A phenylalanine on a helix of CtrA, a cell cycle response regulator from Filomicrobium, lay at the centre of this binding site, beside a loop leading into another helix.

The target sequence was: MQILLADDDTATLNFLKHALQGDGHDVSVAEDGNVALEQLTAPGATFALLIADVDMPGLDGITLCQRAATFAADMPILLMSAHHAELERVNGLSNARYEFLLKPFALEDMRAAVQRLLS

The starting minibinder, 86 residues long, was: RRRERRGLSRGERRRERRRERRRERKRRFLTPLQRKIIKIFLKHGPSDKLLKIYDEGFKAIERADGNYEELGKLLIKRILEAIKEQ

The binder's second and third helices surrounded that phenylalanine, Phe15, and reached the target loop from Lys103 to Ala106. All structures and binding effects here were computed, and only experiments could confirm them.

The first step changed binder Thr31 to Val in the second helix, where threonine only grazed target Pro104. Prediction placed the variant below the running best, the starting design. No reliable binding arrangement emerged, and so faint a contact did not explain the loss.

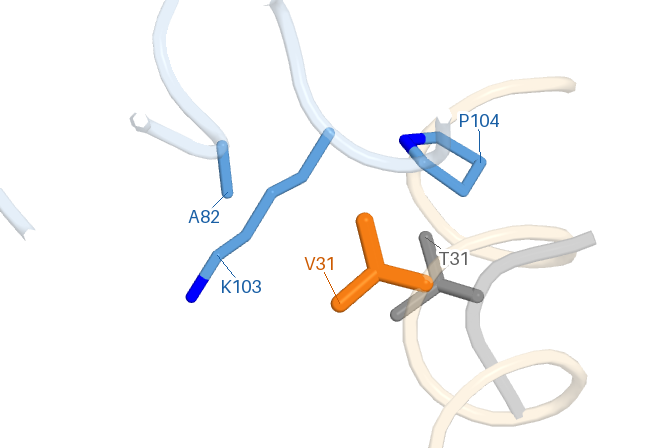
Binder Thr31 to Val, with the old side chain gray, the new one orange, and target Ala82, Lys103 and Pro104 blue. Only one of the repeated predictions is pictured each time, with dashes for its possible hydrogen bonds; the discussion ignores those that don't recur across predictions.

Next came Phe58 to Val in the binder's third helix, where the ring rested against target Pro104, Phe105 and Ala106. This change greatly weakened the predicted interaction. The complex could not be modelled with confidence, but valine was probably too short to cover that loop.

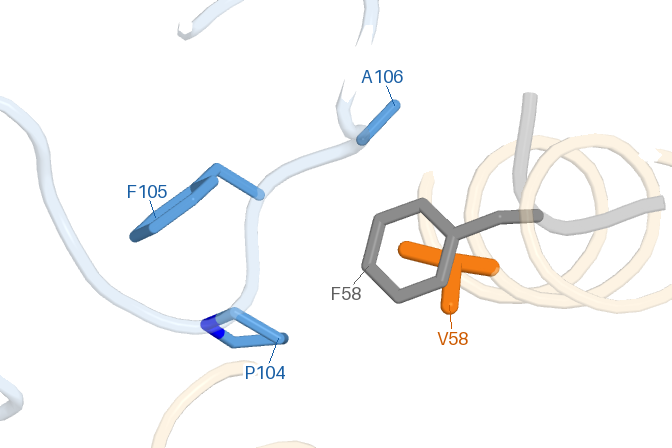
Binder Phe58 to Val, with target Pro104, Phe105 and Ala106.

Binder Asp55 to Leu replaced a third-helix residue that touched target Leu107 and hydrogen-bonded to the backbone of Leu107 and Glu108, despite the latter's nearby negative charge. Predicted binding dropped sharply. No dependable placement was found, plausibly because leucine's side chain cannot accept hydrogen bonds.

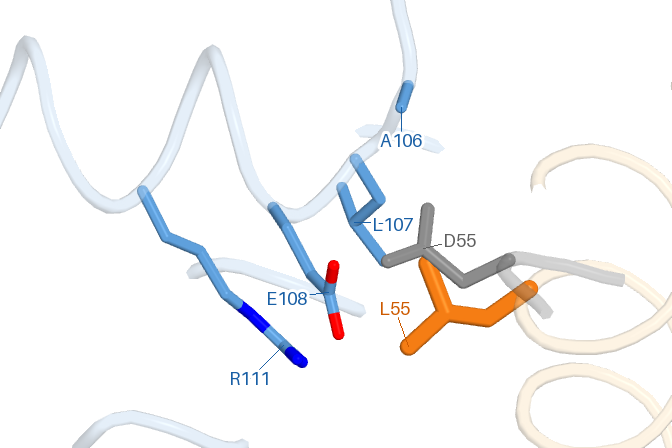
Binder Asp55 to Leu, with target Ala106, Leu107, Glu108 and Arg111.

The neighbouring change, binder Tyr54 to Gln, removed a ring lying against target Phe15 and Leu107. Modelling put it far below the running best. Its geometry was uncertain, though a flexible amide likely made a poor partner for those hydrophobic residues.

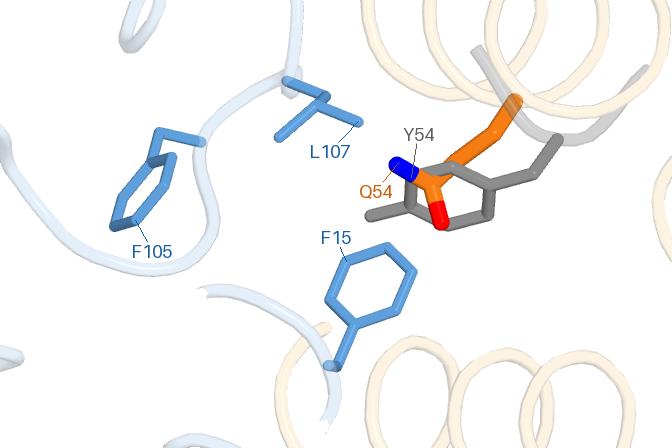
Binder Tyr54 to Gln, with target Phe15, Phe105 and Leu107.

The following step paired binder Phe41 to Ile, in the second helix, with Tyr54 to Arg. Both original rings touched target Phe15, and the tyrosine also met Leu107. Together the changes severely weakened the computed interaction, leaving no convincing complex. Lost aromatic packing was a plausible cause, but neither change could be blamed alone.

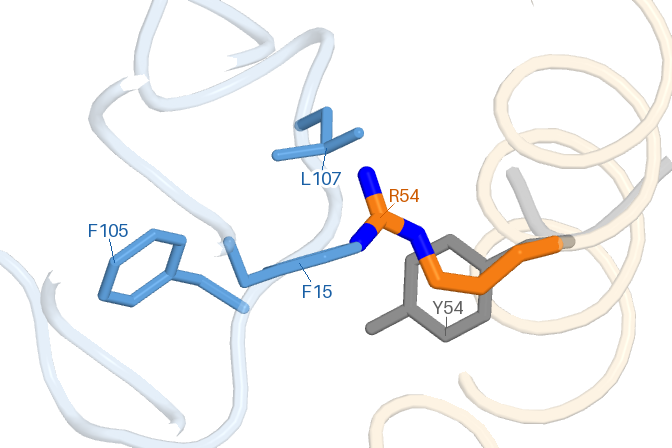
Binder Tyr54 to Arg, overlaid on the earlier design's pose, with target Phe15, Phe105 and Leu107.

Binder Asp55 to His put a ring where aspartate had bonded to the backbone of target Leu107 and Glu108. Expected binding fell steeply, and the binder's placement became unclear. Histidine can accept a hydrogen bond, but it probably lacked the shape and charge to replace a carboxylate.

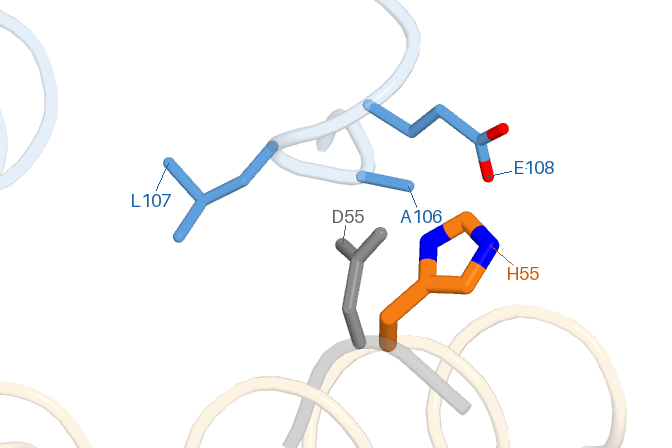
Binder Asp55 to His, with target Ala106, Leu107 and Glu108.

In the second helix, binder Arg35 to Lys altered the partner in a salt bridge with target Asp9. The calculation placed it about level with the running best, and it was not kept. Lysine made no lasting target contact, suggesting that the bridge had contributed little.

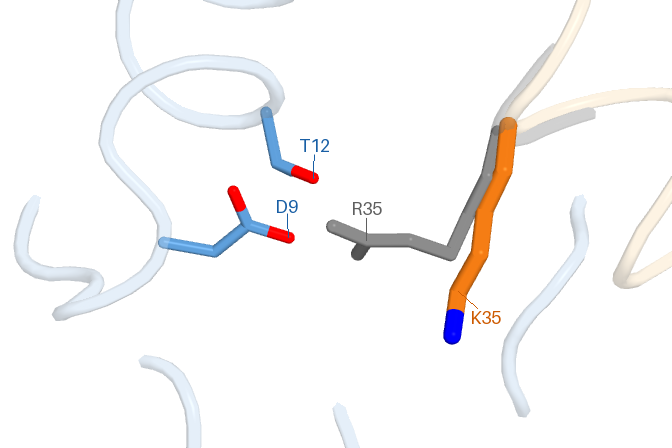
Binder Arg35 to Lys, with target Asp9 and Thr12.

Binder Pro46 to Gln came in the loop between the second and third helices, where proline leaned on target His18. The change strengthened the predicted interaction and gave a new running best. Glutamine still met His18, while also touching target Phe15 and hydrogen-bonding to its backbone. That added reach apparently outweighed binder Leu42 losing touch with target Ala11.

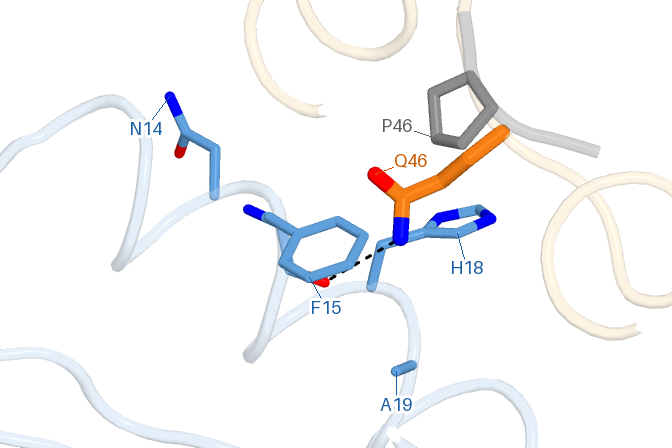
Binder Pro46 to Gln, with target Asn14, Phe15, His18 and Ala19.

With Gln46 in place, the next step changed binder Asp55 to Ser. The aspartate now touched target Ala106 and Leu107, still bonding to the backbone of Leu107 and Glu108. Modelled binding dropped a long way, with no trustworthy structure. Serine's short, neutral side chain presumably could not sustain those bonds.

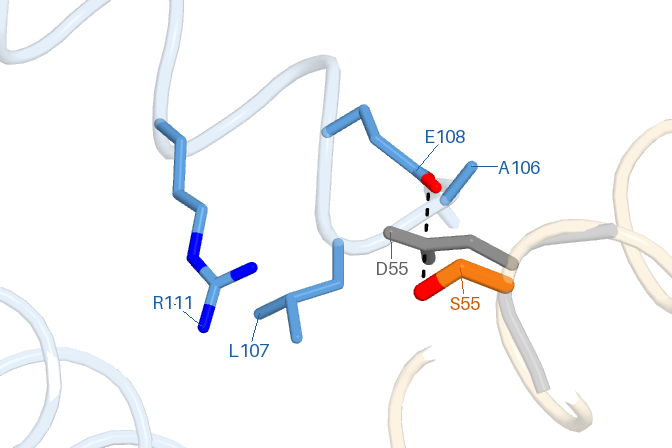
Binder Asp55 to Ser, with target Ala106, Leu107, Glu108 and Arg111.

Binder Ile38 to Leu and Tyr54 to Met were tried together. The second-helix isoleucine had contacted target Ala11 and Phe15, and the tyrosine Phe15 and Leu107. Prediction placed the pair far below the running best. The new contacts were uncertain and the effects inseparable, but preserving hydrophobic character seemed insufficient.

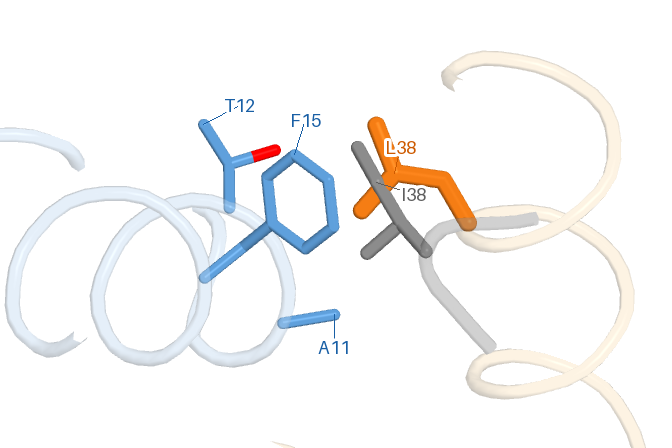
Binder Ile38 to Leu, with target Ala11, Thr12 and Phe15.

Binder Asp55 to Glu lengthened the acid that held the backbone of target Leu107 and Glu108. This weakened the computed interaction. The hydrogen bonds survived and binder Leu42 regained target Ala11, but binder Leu51 and Tyr54 both lost target Leu107, and Leu51 also lost Ala19. The extra methylene may have pushed the neighbouring surfaces apart.

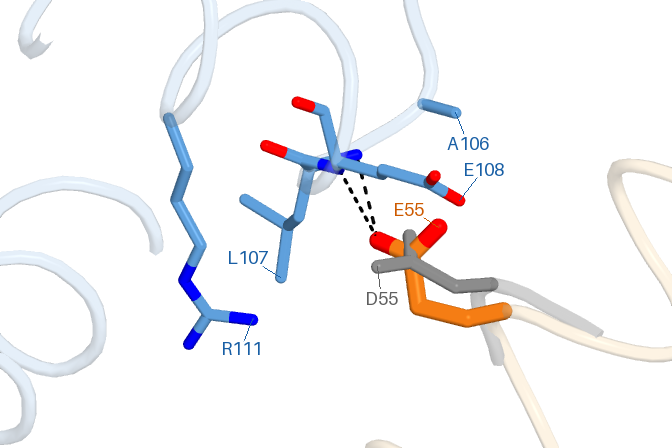
Binder Asp55 to Glu, with target Ala106, Leu107, Glu108 and Arg111.

Binder Asp55 to Val put a compact, branched side chain in place of the acid bonded to that same backbone. Predicted binding fell heavily, and no settled arrangement appeared. Similar size probably could not make up for the missing hydrogen-bond acceptors.

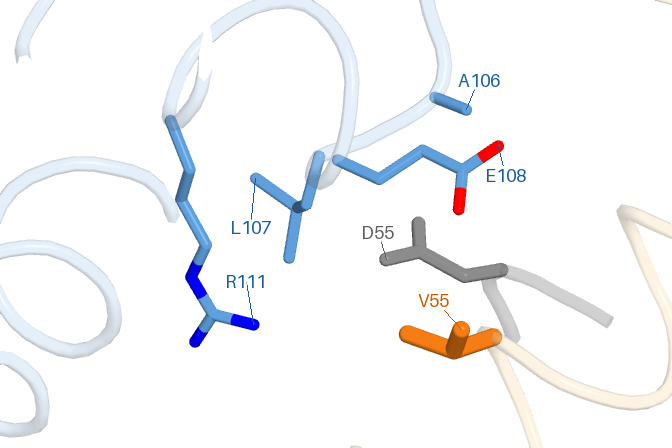
Binder Asp55 to Val, overlaid on the earlier design's pose, with target Ala106, Leu107, Glu108 and Arg111.

Another step combined binder Gln34 to Trp with Ser47 to Asn. The second-helix glutamine had touched target Pro104 and hydrogen-bonded to the Phe105 backbone, while the loop serine had no persistent target contact. Modelling placed the pair above the running best, and both were carried forward. Tryptophan kept glutamine's contacts and added packing against target Phe15, Lys103 and Phe105, while binder Leu42 regained target Ala11. Binder Asn47 still had no regular partner, so the broad indole was a plausible explanation, although neither change was tested alone.

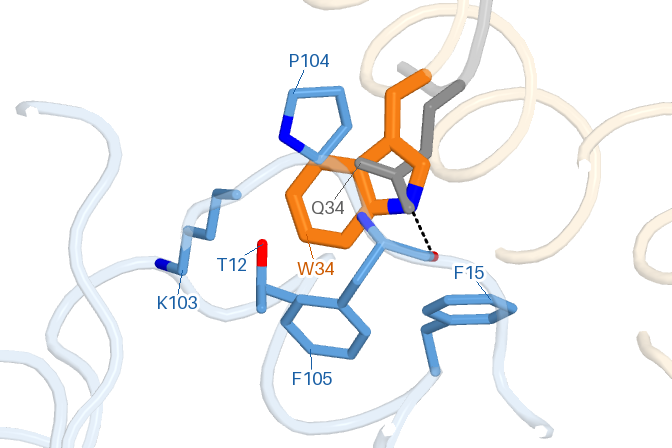
Binder Gln34 to Trp, with target Thr12, Phe15, Lys103, Pro104 and Phe105.

Binder Ile38 to Asn introduced a polar group where isoleucine lay against target Ala11 and Phe15. Expected binding rose, making this the running best. Asparagine kept both partners, binder Leu42 gained target Thr10 and Asn14, and binder Gln46 hydrogen-bonded to Asn14. Meanwhile, binder Trp34 lost its packing and hydrogen bond with target Phe105. The benefit perhaps came from the binder settling differently along the target helix.

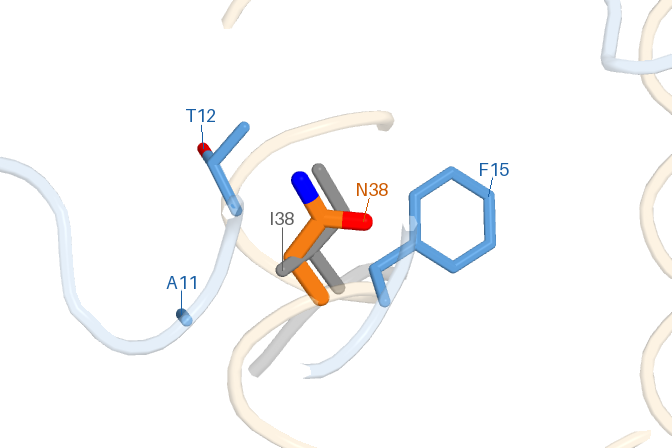
Binder Ile38 to Asn, with target Ala11, Thr12 and Phe15.

One helical turn along, binder Leu42 to Asn replaced the side chain covering target Thr10, Ala11 and Asn14. This greatly weakened the predicted interaction. Asparagine touched Ala11 and hydrogen-bonded to Asn14, and binder Trp34 regained target Phe105, but binder Gln46 lost its bond to Asn14. The new bond likely just displaced an existing one while sacrificing leucine's wider packing.

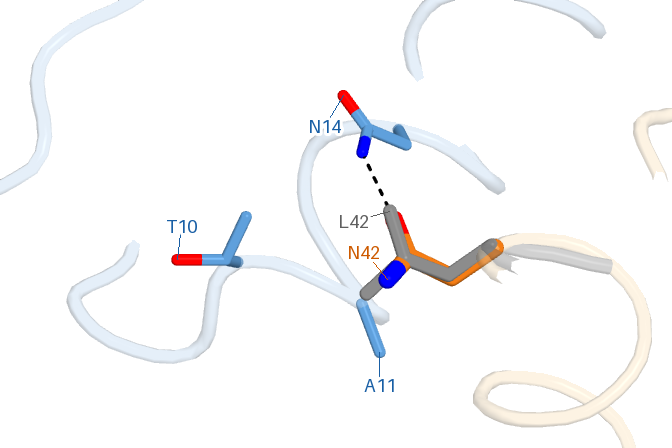
Binder Leu42 to Asn, with target Thr10, Ala11 and Asn14.

In the third helix, binder Leu51 to His changed a residue nestled against target Phe15, Ala19 and Leu107. Computed binding rose, and the change was kept. Histidine retained Ala19 and Leu107 but left Phe15. Binder Tyr54 gained target Ala106, and binder Gln46 moved its backbone hydrogen bond from target Phe15 to Asn14. These adjustments may have helped, since histidine's own contacts did not explain the gain.

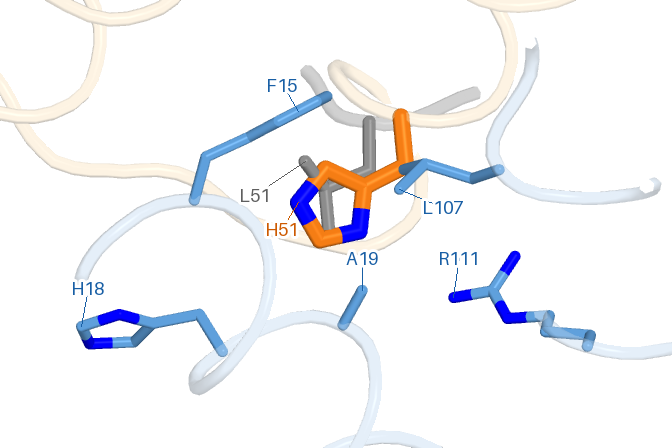
Binder Leu51 to His, with target Phe15, His18, Ala19, Leu107 and Arg111.

Binder Arg27 to His altered a second-helix residue resting on Leu102, in a target strand. Prediction put it roughly level with the running best, so arginine stayed. Histidine kept that contact and added a hydrogen bond to the backbone of target Lys103, which perhaps only repaid the cost of displacing water.

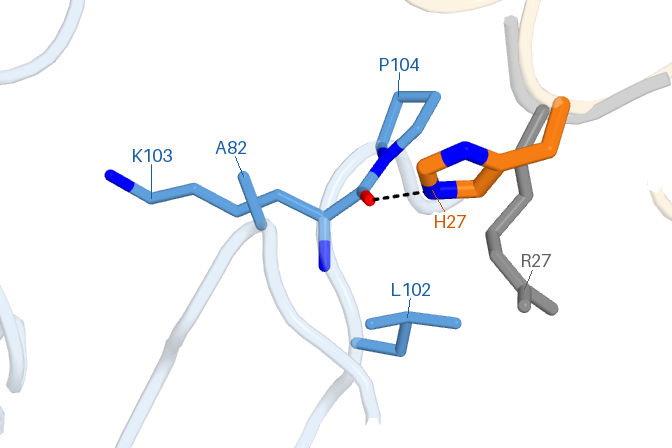
Binder Arg27 to His, with target Ala82, Leu102, Lys103 and Pro104.

The best design overall carried Gln34 to Trp, Ile38 to Asn, Pro46 to Gln, Ser47 to Asn and Leu51 to His. Its interface was confidently modelled, and it was predicted to bind far better than the starting design.

Its sequence was: RRRERRGLSRGERRRERRRERRRERKRRFLTPLWRKINKIFLKHGQNDKLHKIYDEGFKAIERADGNYEELGKLLIKRILEAIKEQ

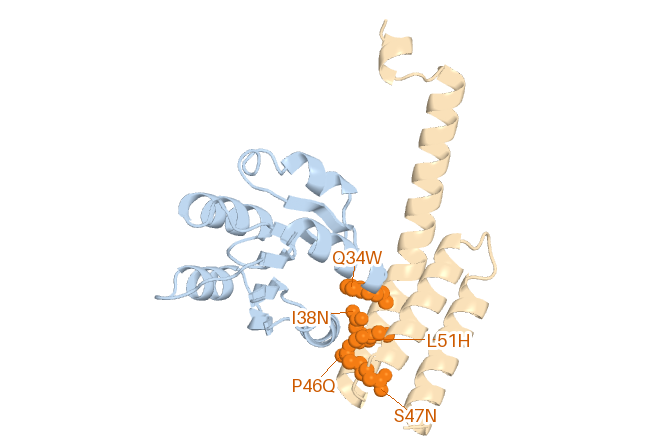
The whole final complex, with the target pale blue, the binder pale orange and side chains that differ from the start as orange spheres.

Taken together, the predictions favored a short acid at binder position 55, bonded to the backbone of target Leu107 and Glu108, where it probably capped the start of a helix. Glutamate fared worse there, and leucine, histidine, serine and valine far worse. They also favored aromatic rings on either side, with binder Tyr54 against target Phe15 and Leu107, and binder Phe58 across target Pro104 to Ala106.

Around that core, the preferred binder had leucine at 42 for packing, glutamine at 46 to reach the target backbone, asparagine at 38, histidine at 51 and threonine at 31. Binder Trp34 and Phe41 both met target Phe15, although the evidence for them came only from paired changes. Positions 27 and 35 tolerated the replacements tried. The predictions argued against removing the central rings, altering the aspartate, or trading the packing of binder Leu42 for a hydrogen bond.